User: The target is an antibiotic biosynthesis monooxygenase family protein from Actinomycetes.

Target sequence: MLVDGGWSAGPAEPRFPEADDGGNMITEIVTMDVRLGAEEAFSSAFGEVCGLLLVSVGCRSVKLVRGVEDPSRFVAIVEWDSVESSVKNFVDTVRYMAFAARLMPYFVQDPLVEHFDDQLA

Starting nanobody, numbered sequentially along the chain: QVQLVESGGGLAKPGGSLRLSCVATGTIENVLNKGWYRQAPGKDRELVAEISTDGDTFYADSVKGRFTISRDDAKNAVYLQMSDLKSEDTAVYYCNIRTLPSPPPPFRSDRYWGQGTRVTVSS

Computed backbone of the complex, before any changes:
Amino acid sequence: MLVDGGWSAGPAEPRFPEADDGGNMITEIVTMDVRLGAEEAFSSAFGEVCGLLLVSVGCRSVKLVRGVEDPSRFVAIVEWDSVESSVKNFVDTVRYMAFAARLMPYFVQDPLVEHFDDQLA
Amino acid sequence: QVQLVESGGGLAKPGGSLRLSCVATGTIENVLNKGWYRQAPGKDRELVAEISTDGDTFYADSVKGRFTISRDDAKNAVYLQMSDLKSEDTAVYYCNIRTLPSPPPPFRSDRYWGQGTRVTVSS
């Protein structure tokens, strides 16, 4: 069960209702442990391919943050219309394969991917 | 099934060189990276070197400047040139290939491991 604590990215733009699914968004949290010494290269690579994610139907925003306590830990915070849209419109596409192939060599182990309902909406 | 066969290990003196080879049998799809891990007695397995399909290389700090990873895609092979060997390099060296399954679970990978080749560096 999701815990309270939804995020949003892109504070420079106002939010808009994007889908008629009962008003709920899904926050996807991807926790990534990057190989020591490759943190800057990883950030650059993410910037190169984040467009593949952002063009996906149902993807509203992406934010990449870096751990203060552990600077080799990164978190991607992705807002989706639904888990279903993330699967149908990204994971099941060739864009996901390209995105994953560029980024996954940087990871010490597979990322943890979790989904959360917005409890305050 | 897929097998990874390592060779080239053995005994070396400090300052010496060895070249490890790993050849994969069978077909492996969606390769992310290939490389070498090592495990000394009583220690955890650790990364030595990896090369991604895009050609990016990753080395442990302890081997940078001394070891070089390369690959030959036509031979389904990955190599580790080890130079300026030190007693700390004594370990069993394991070939590893990491793949992205298709269709995925998102961001899950599979790893194939060889049985290992022993490198001993001593006077």

Model: All structures and outcomes discussed here come from computation, and none has been measured experimentally.

User: What does S52E+R108N do to the nanobody?

Model: It underperforms the starting design in silico by a wide margin. Originally, S52 in CDR2 rests against target P105, while R108 in CDR3 only grazes target M104 and D110. The mutant cannot be placed reliably, so its contacts are unknown. A charged glutamate may be hard to fit beside the proline, but either substitution could be responsible.

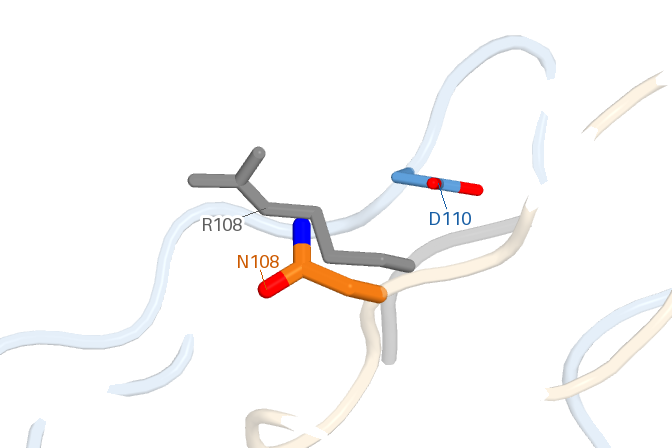
R108N near target D110, with the old side chain in gray, the new one in orange and target residues in blue. Each close-up shows one of several predicted models, with close polar atoms joined by dashes; the text counts only contacts that most of the models share.

User: How about F107S+S109R, both in CDR3?

Model: The calculation strongly disfavors it and again finds no dependable binding arrangement. Binder F107 normally sits among target Y96, F99, A100, M104, P111 and V113, and binder S109 hydrogen-bonds to target D110. Serine would leave that hydrophobic pocket largely empty, and arginine may be too bulky for position 109. Their effects cannot be separated here.

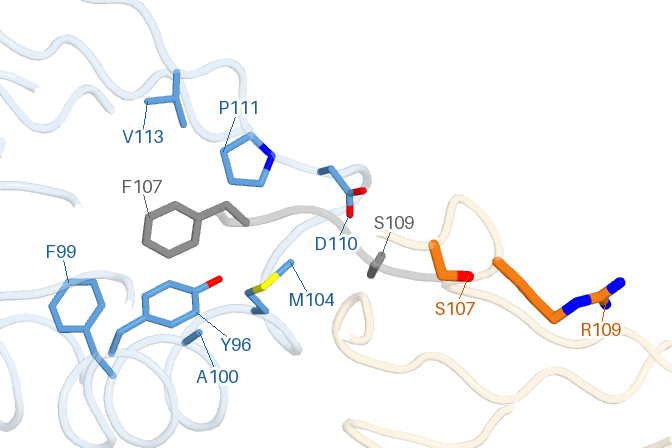
F107S+S109R laid onto the earlier pose, with target Y96, F99, M104, D110, P111 and V113.

User: And P105M in the same loop?

Model: This mutant outperforms the starting design in silico and becomes the current lead. The binder's proline hardly reaches target Y96, whereas M105 makes a backbone hydrogen bond to it. Binder F107 also trades its packing against target Y96 and A100 for target V30. Replacing proline frees a backbone NH and relaxes the loop's geometry, so the benefit may owe more to the backbone than to the methionine side chain.

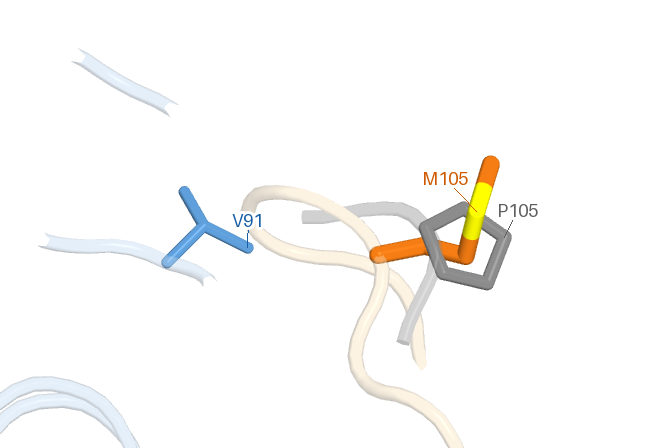
P105M beside target V91.

User: With M105 carried forward, what happens with F58M+S109T?

Model: The pair is predicted to destabilize the complex severely. F58 in CDR2 lies against target R35, P105 and Y106, but methionine keeps only R35, and binder S52 loses target P105. Binder T109 retains the hydrogen bonds to target D110 and adds packing against it and target M104. Losing the flat ring is a plausible cost, though the branched threonine may contribute too.

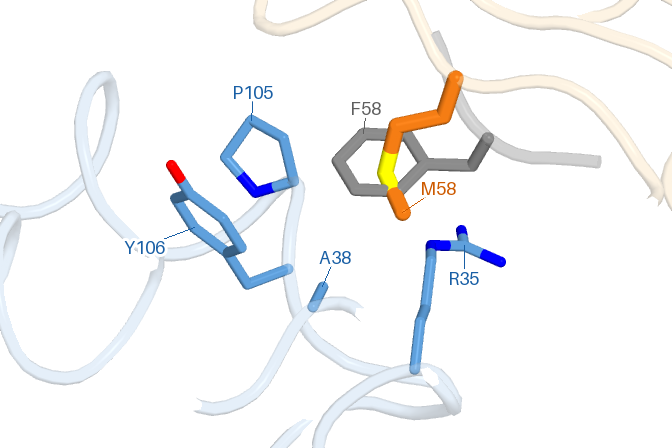
F58M with target R35, A38, P105 and Y106.

User: What about S109I alone?

Model: It falls far short, heavily underperforming the current lead in silico. Isoleucine packs against target M104 and D110 and keeps the backbone hydrogen bond, but lacks serine's hydroxyl for the side-chain bond to D110. That aspartate also switches its salt bridge from binder R98 to binder R111. Since the arginine and threonine mutants fare badly too, I infer that this spot suits a residue that is both small and polar.

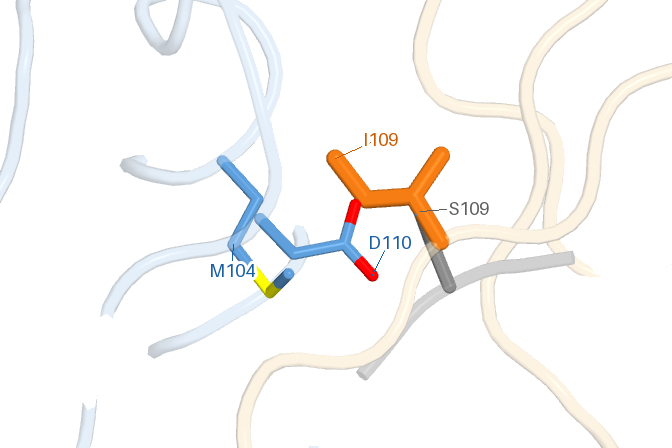
S109I next to target M104 and D110.

User: How does L100M+M105P compare?

Model: It is disfavored by the calculation. In CDR3, M100 keeps the leucine's contacts with target M97 and A100 and also reaches target Y96. Restoring proline at binder position 105, however, removes the backbone hydrogen bond to Y96. That reversal of an earlier gain could explain the result, leaving the effect of L100M itself uncertain.

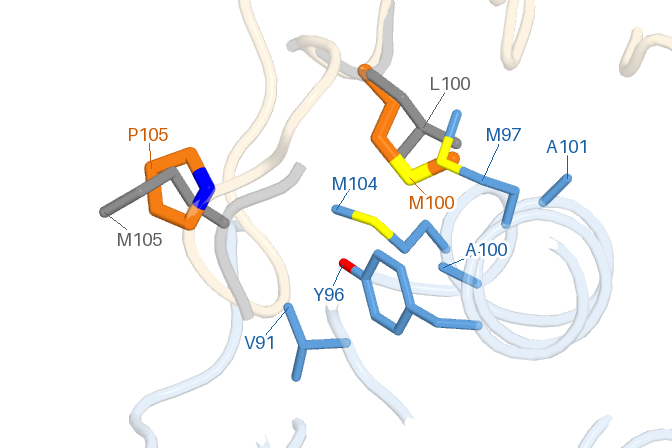
L100M+M105P with target V91, Y96, M97, A100, A101 and M104.

User: What is the effect of D56N in CDR2?

Model: D56N is predicted to destabilize the complex. The aspartate forms a salt bridge with target R102, while neutral asparagine merely lies against it. Binder E50 also loses its salt bridge to target R35, and CDR1 gives up packing against target M97 and M104, although CDR3 gains some. The cost probably reflects this wider rearrangement as well as the missing charge.

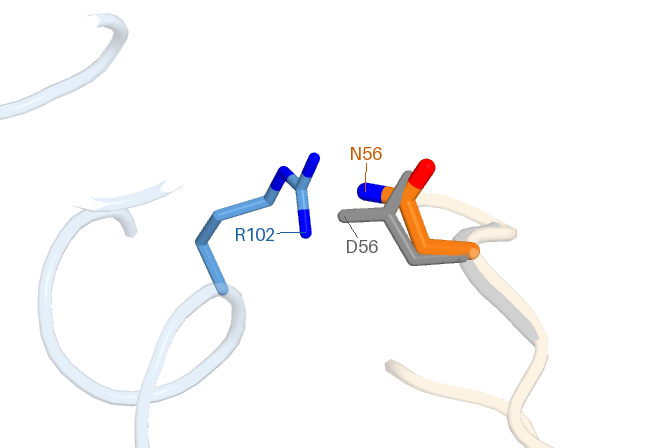
D56N near target R102, with the previous binder laid onto the new pose.

User: And F58Y?

Model: The mutant underperforms the current lead in silico. Tyrosine adds only a hydroxyl, yet the ring loses target P105 and Y106 and keeps just R35. Binder S52 also leaves target P105, and binder D56 no longer pairs with target R102. Methionine sheds the same contacts at position 58, which suggests that phenylalanine's shape and nonpolar edge fit this surface particularly well.

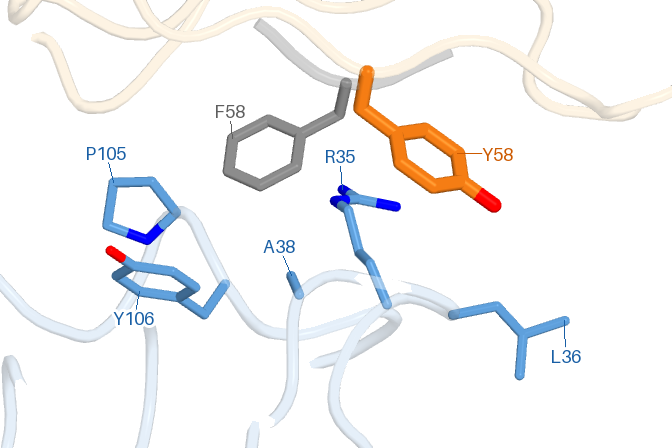
F58Y with target R35, L36, A38, P105 and Y106.

User: What does N30W+L100F give?

Model: The calculation disfavors this combination. W30 in CDR1 touches target M97, just as the asparagine does. Binder F100 extends the leucine's packing from target M97 and A100 to Y96 and A101, all on a helical surface. The contacts offer no clear explanation for the decline, and neither substitution can be singled out. More packing does not guarantee a better prediction.

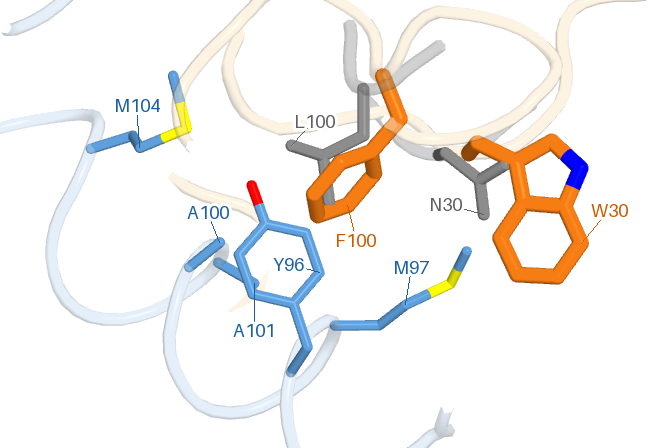
N30W+L100F with target Y96, M97, A100, A101 and M104.

User: How does D54R+D56E fare in CDR2?

Model: It is predicted to stabilize the complex, and both substitutions enter the current lead. Binder D54 only skims target A101 and R102, whereas R54 packs against R102 despite their shared positive charge. Arginines can stack their flat ends, which might make this tolerable. The longer E56 exchanges the salt bridge to R102 for a hydrogen bond to target Y106, so that bridge is dispensable in this setting. This mutant alone cannot divide the credit.

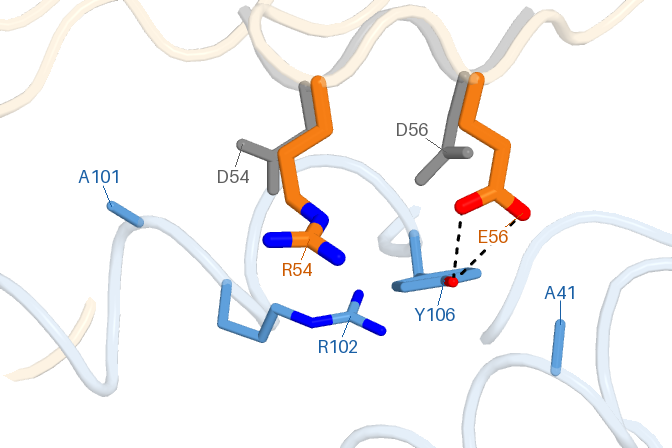
D54R+D56E with target A41, A101, R102 and Y106.

User: What if R54G follows?

Model: That substitution is disfavored by the calculation. Glycine removes the nearby like charge, but also the packing against target R102, leaving no lasting contact. Because binder E56 is unchanged, the arginine appears to contribute in its own right, with its packing perhaps outweighing the repulsion. Glycine may also loosen the loop.

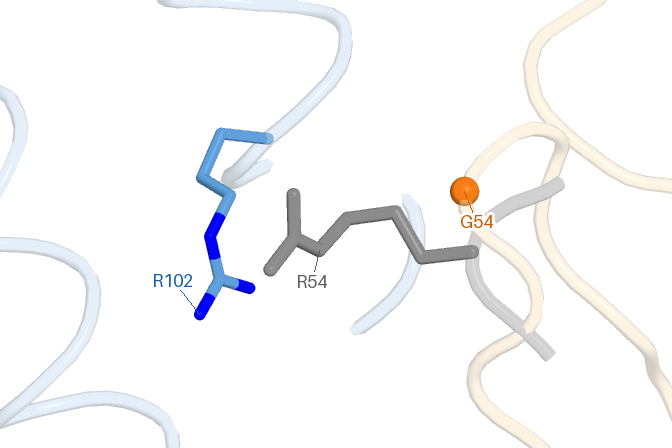
R54G beside target R102.

User: What about I28V in CDR1?

Model: It performs on a par with the current lead in silico and is not kept. Neither isoleucine nor valine makes sustained contact with the target, so trimming a methyl group probably leaves the interface undisturbed.

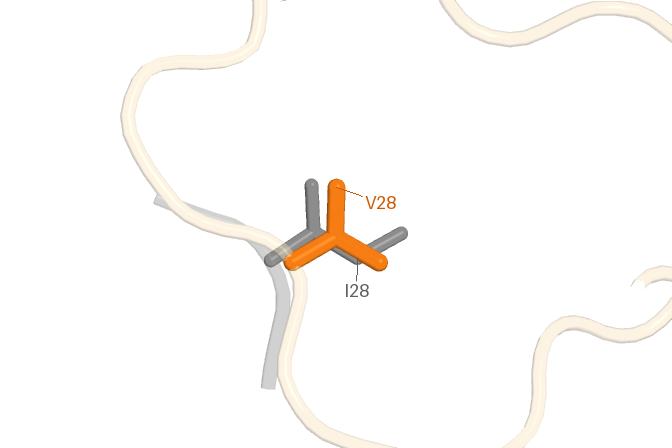
I28V, with no target residue near enough to draw.

User: And T99A in CDR3?

Model: The calculation is essentially indifferent, so T99 stays. Although its binder neighbors R98 and L100 both engage the target, neither threonine nor alanine does so consistently. The hydroxyl seems to add little to the predicted binding.

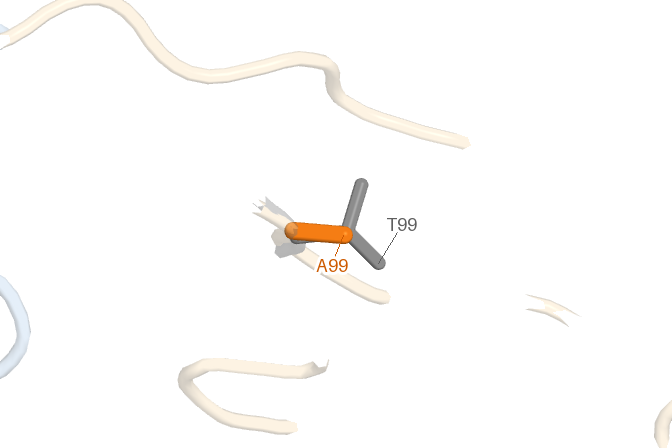
T99A, with no target residue within drawing range.

User: What happens with V31I?

Model: Predicted stability is about unchanged, and the current lead stands. This CDR1 position has no persistent target contact with either side chain, so the extra methyl group apparently finds nothing to pack against.

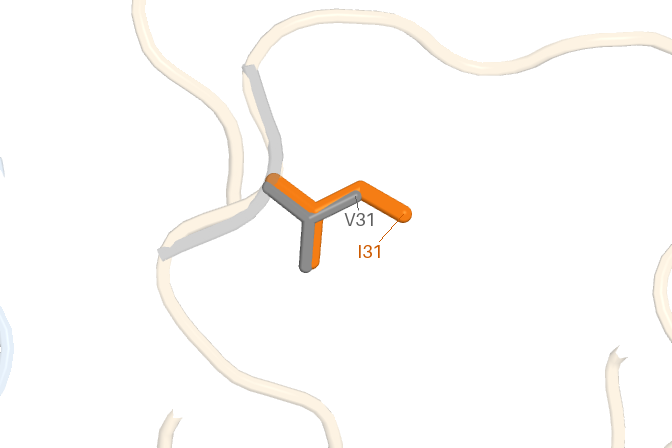
V31I, shown without target residues because none lies close enough.

User: How does R54G+F107W do?

Model: It roughly ties the current lead in silico and is not adopted. Binder G54 again loses target R102. Binder W107 keeps the backbone hydrogen bond to target Y96 and the packing against target V30, F99, F107, P111 and V113, while exchanging target M104 for M32. Since R54G alone is unfavorable, the tie suggests that tryptophan compensates, perhaps by filling the pocket more completely.

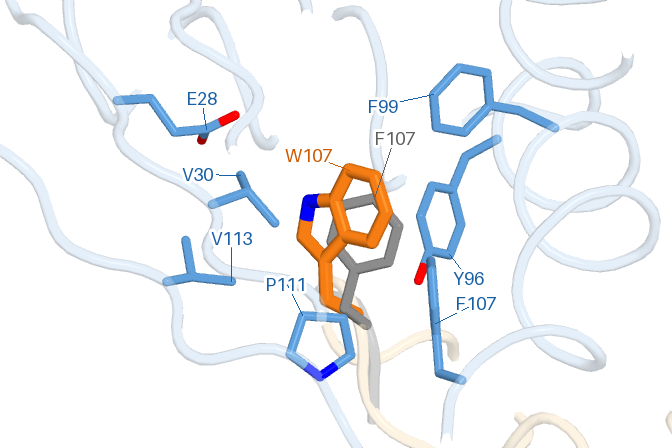
F107W among target E28, V30, Y96, F99, F107, P111 and V113.

User: And S52T+F107W?

Model: This pair is favored by the calculation and becomes the current lead, with R54 retained. Binder W107 again reaches M32 on a target strand. Binder T52 rests against target P105 as serine does, and binder N33 gains contact with that proline while binder F58 loses it. The previous mutant points to tryptophan as a contributor, but the threonine's share is unresolved.

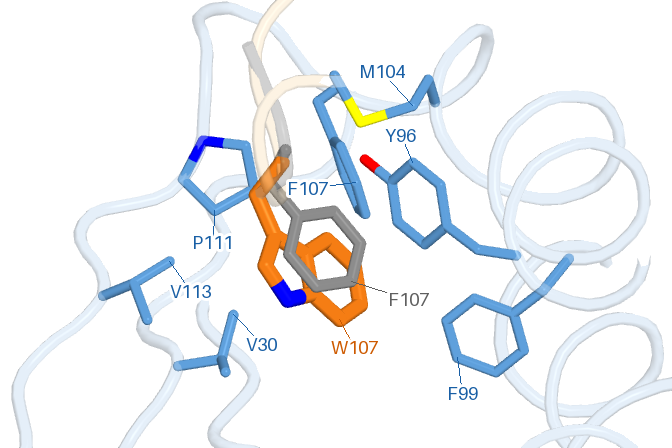
F107W with target V30, Y96, F99, M104, F107, P111 and V113.

User: What does P106F do in CDR3?

Model: It is predicted to destabilize the complex. The binder's proline touches target V91, and phenylalanine extends this to target E28, F90, Y96 and V113. Its neighbors shift, however: binder P104 loses target V91, binder M105 loses its backbone hydrogen bond to target Y96, and binder W107 swaps target M32 for M104. The proline probably holds the loop in a shape that serves those residues.

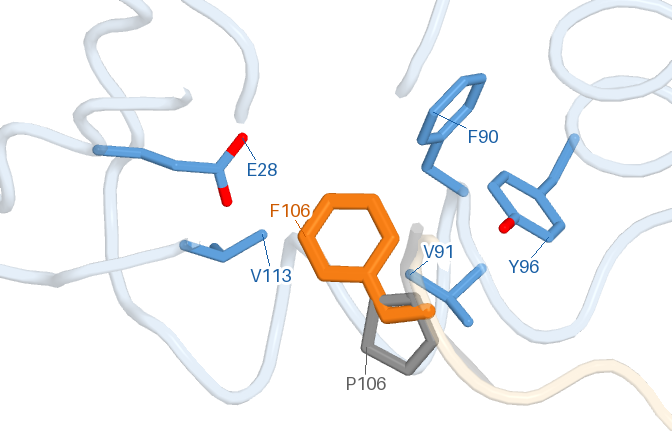
P106F with target E28, F90, V91, Y96 and V113.

User: Which design comes out best overall?

Model: The one carrying S52T+D54R+D56E+P105M+F107W, which greatly outperforms the starting nanobody in silico and has a confidently modelled interface.

Its sequence is: QVQLVESGGGLAKPGGSLRLSCVATGTIENVLNKGWYRQAPGKDRELVAEITTRGETFYADSVKGRFTISRDDAKNAVYLQMSDLKSEDTAVYYCNIRTLPSPPMPWRSDRYWGQGTRVTVSS

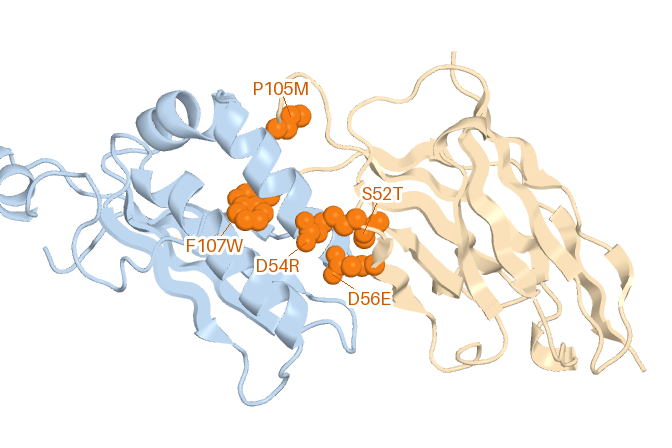
The whole final complex, with the target in pale blue, the binder in pale orange and the side chains that differ from the start as orange spheres.

User: What does this target want from a binder?

Model: The predictions favor a large aromatic residue at binder position 107, preferably tryptophan, in the pocket lined by target V30, M32, F99, F107, P111 and V113. Around it, they favor methionine over proline at 105, allowing a backbone hydrogen bond to target Y96, and a retained proline at 106. Target D110 is best served by a small serine at 109 and a salt bridge from binder R98. Leucine at 100 covers target M97, A100 and A101, with no sign that alternatives help.

In CDR2, the predictions favor phenylalanine at 58 against target R35 and Y106, a small uncharged residue at 52 against target P105, arginine at 54 alongside target R102, and an acidic residue at 56, where glutamate reaches target Y106. Binder E50 pairs with target R35 in the best model.

The calculation argues against larger residues at binder position 109, methionine or tyrosine at 58, asparagine at 56, glycine at 54, and added bulk that displaces neighboring contacts. Modest substitutions at binder positions 28, 31 and 99, which make no lasting target contact, bring no predicted gain.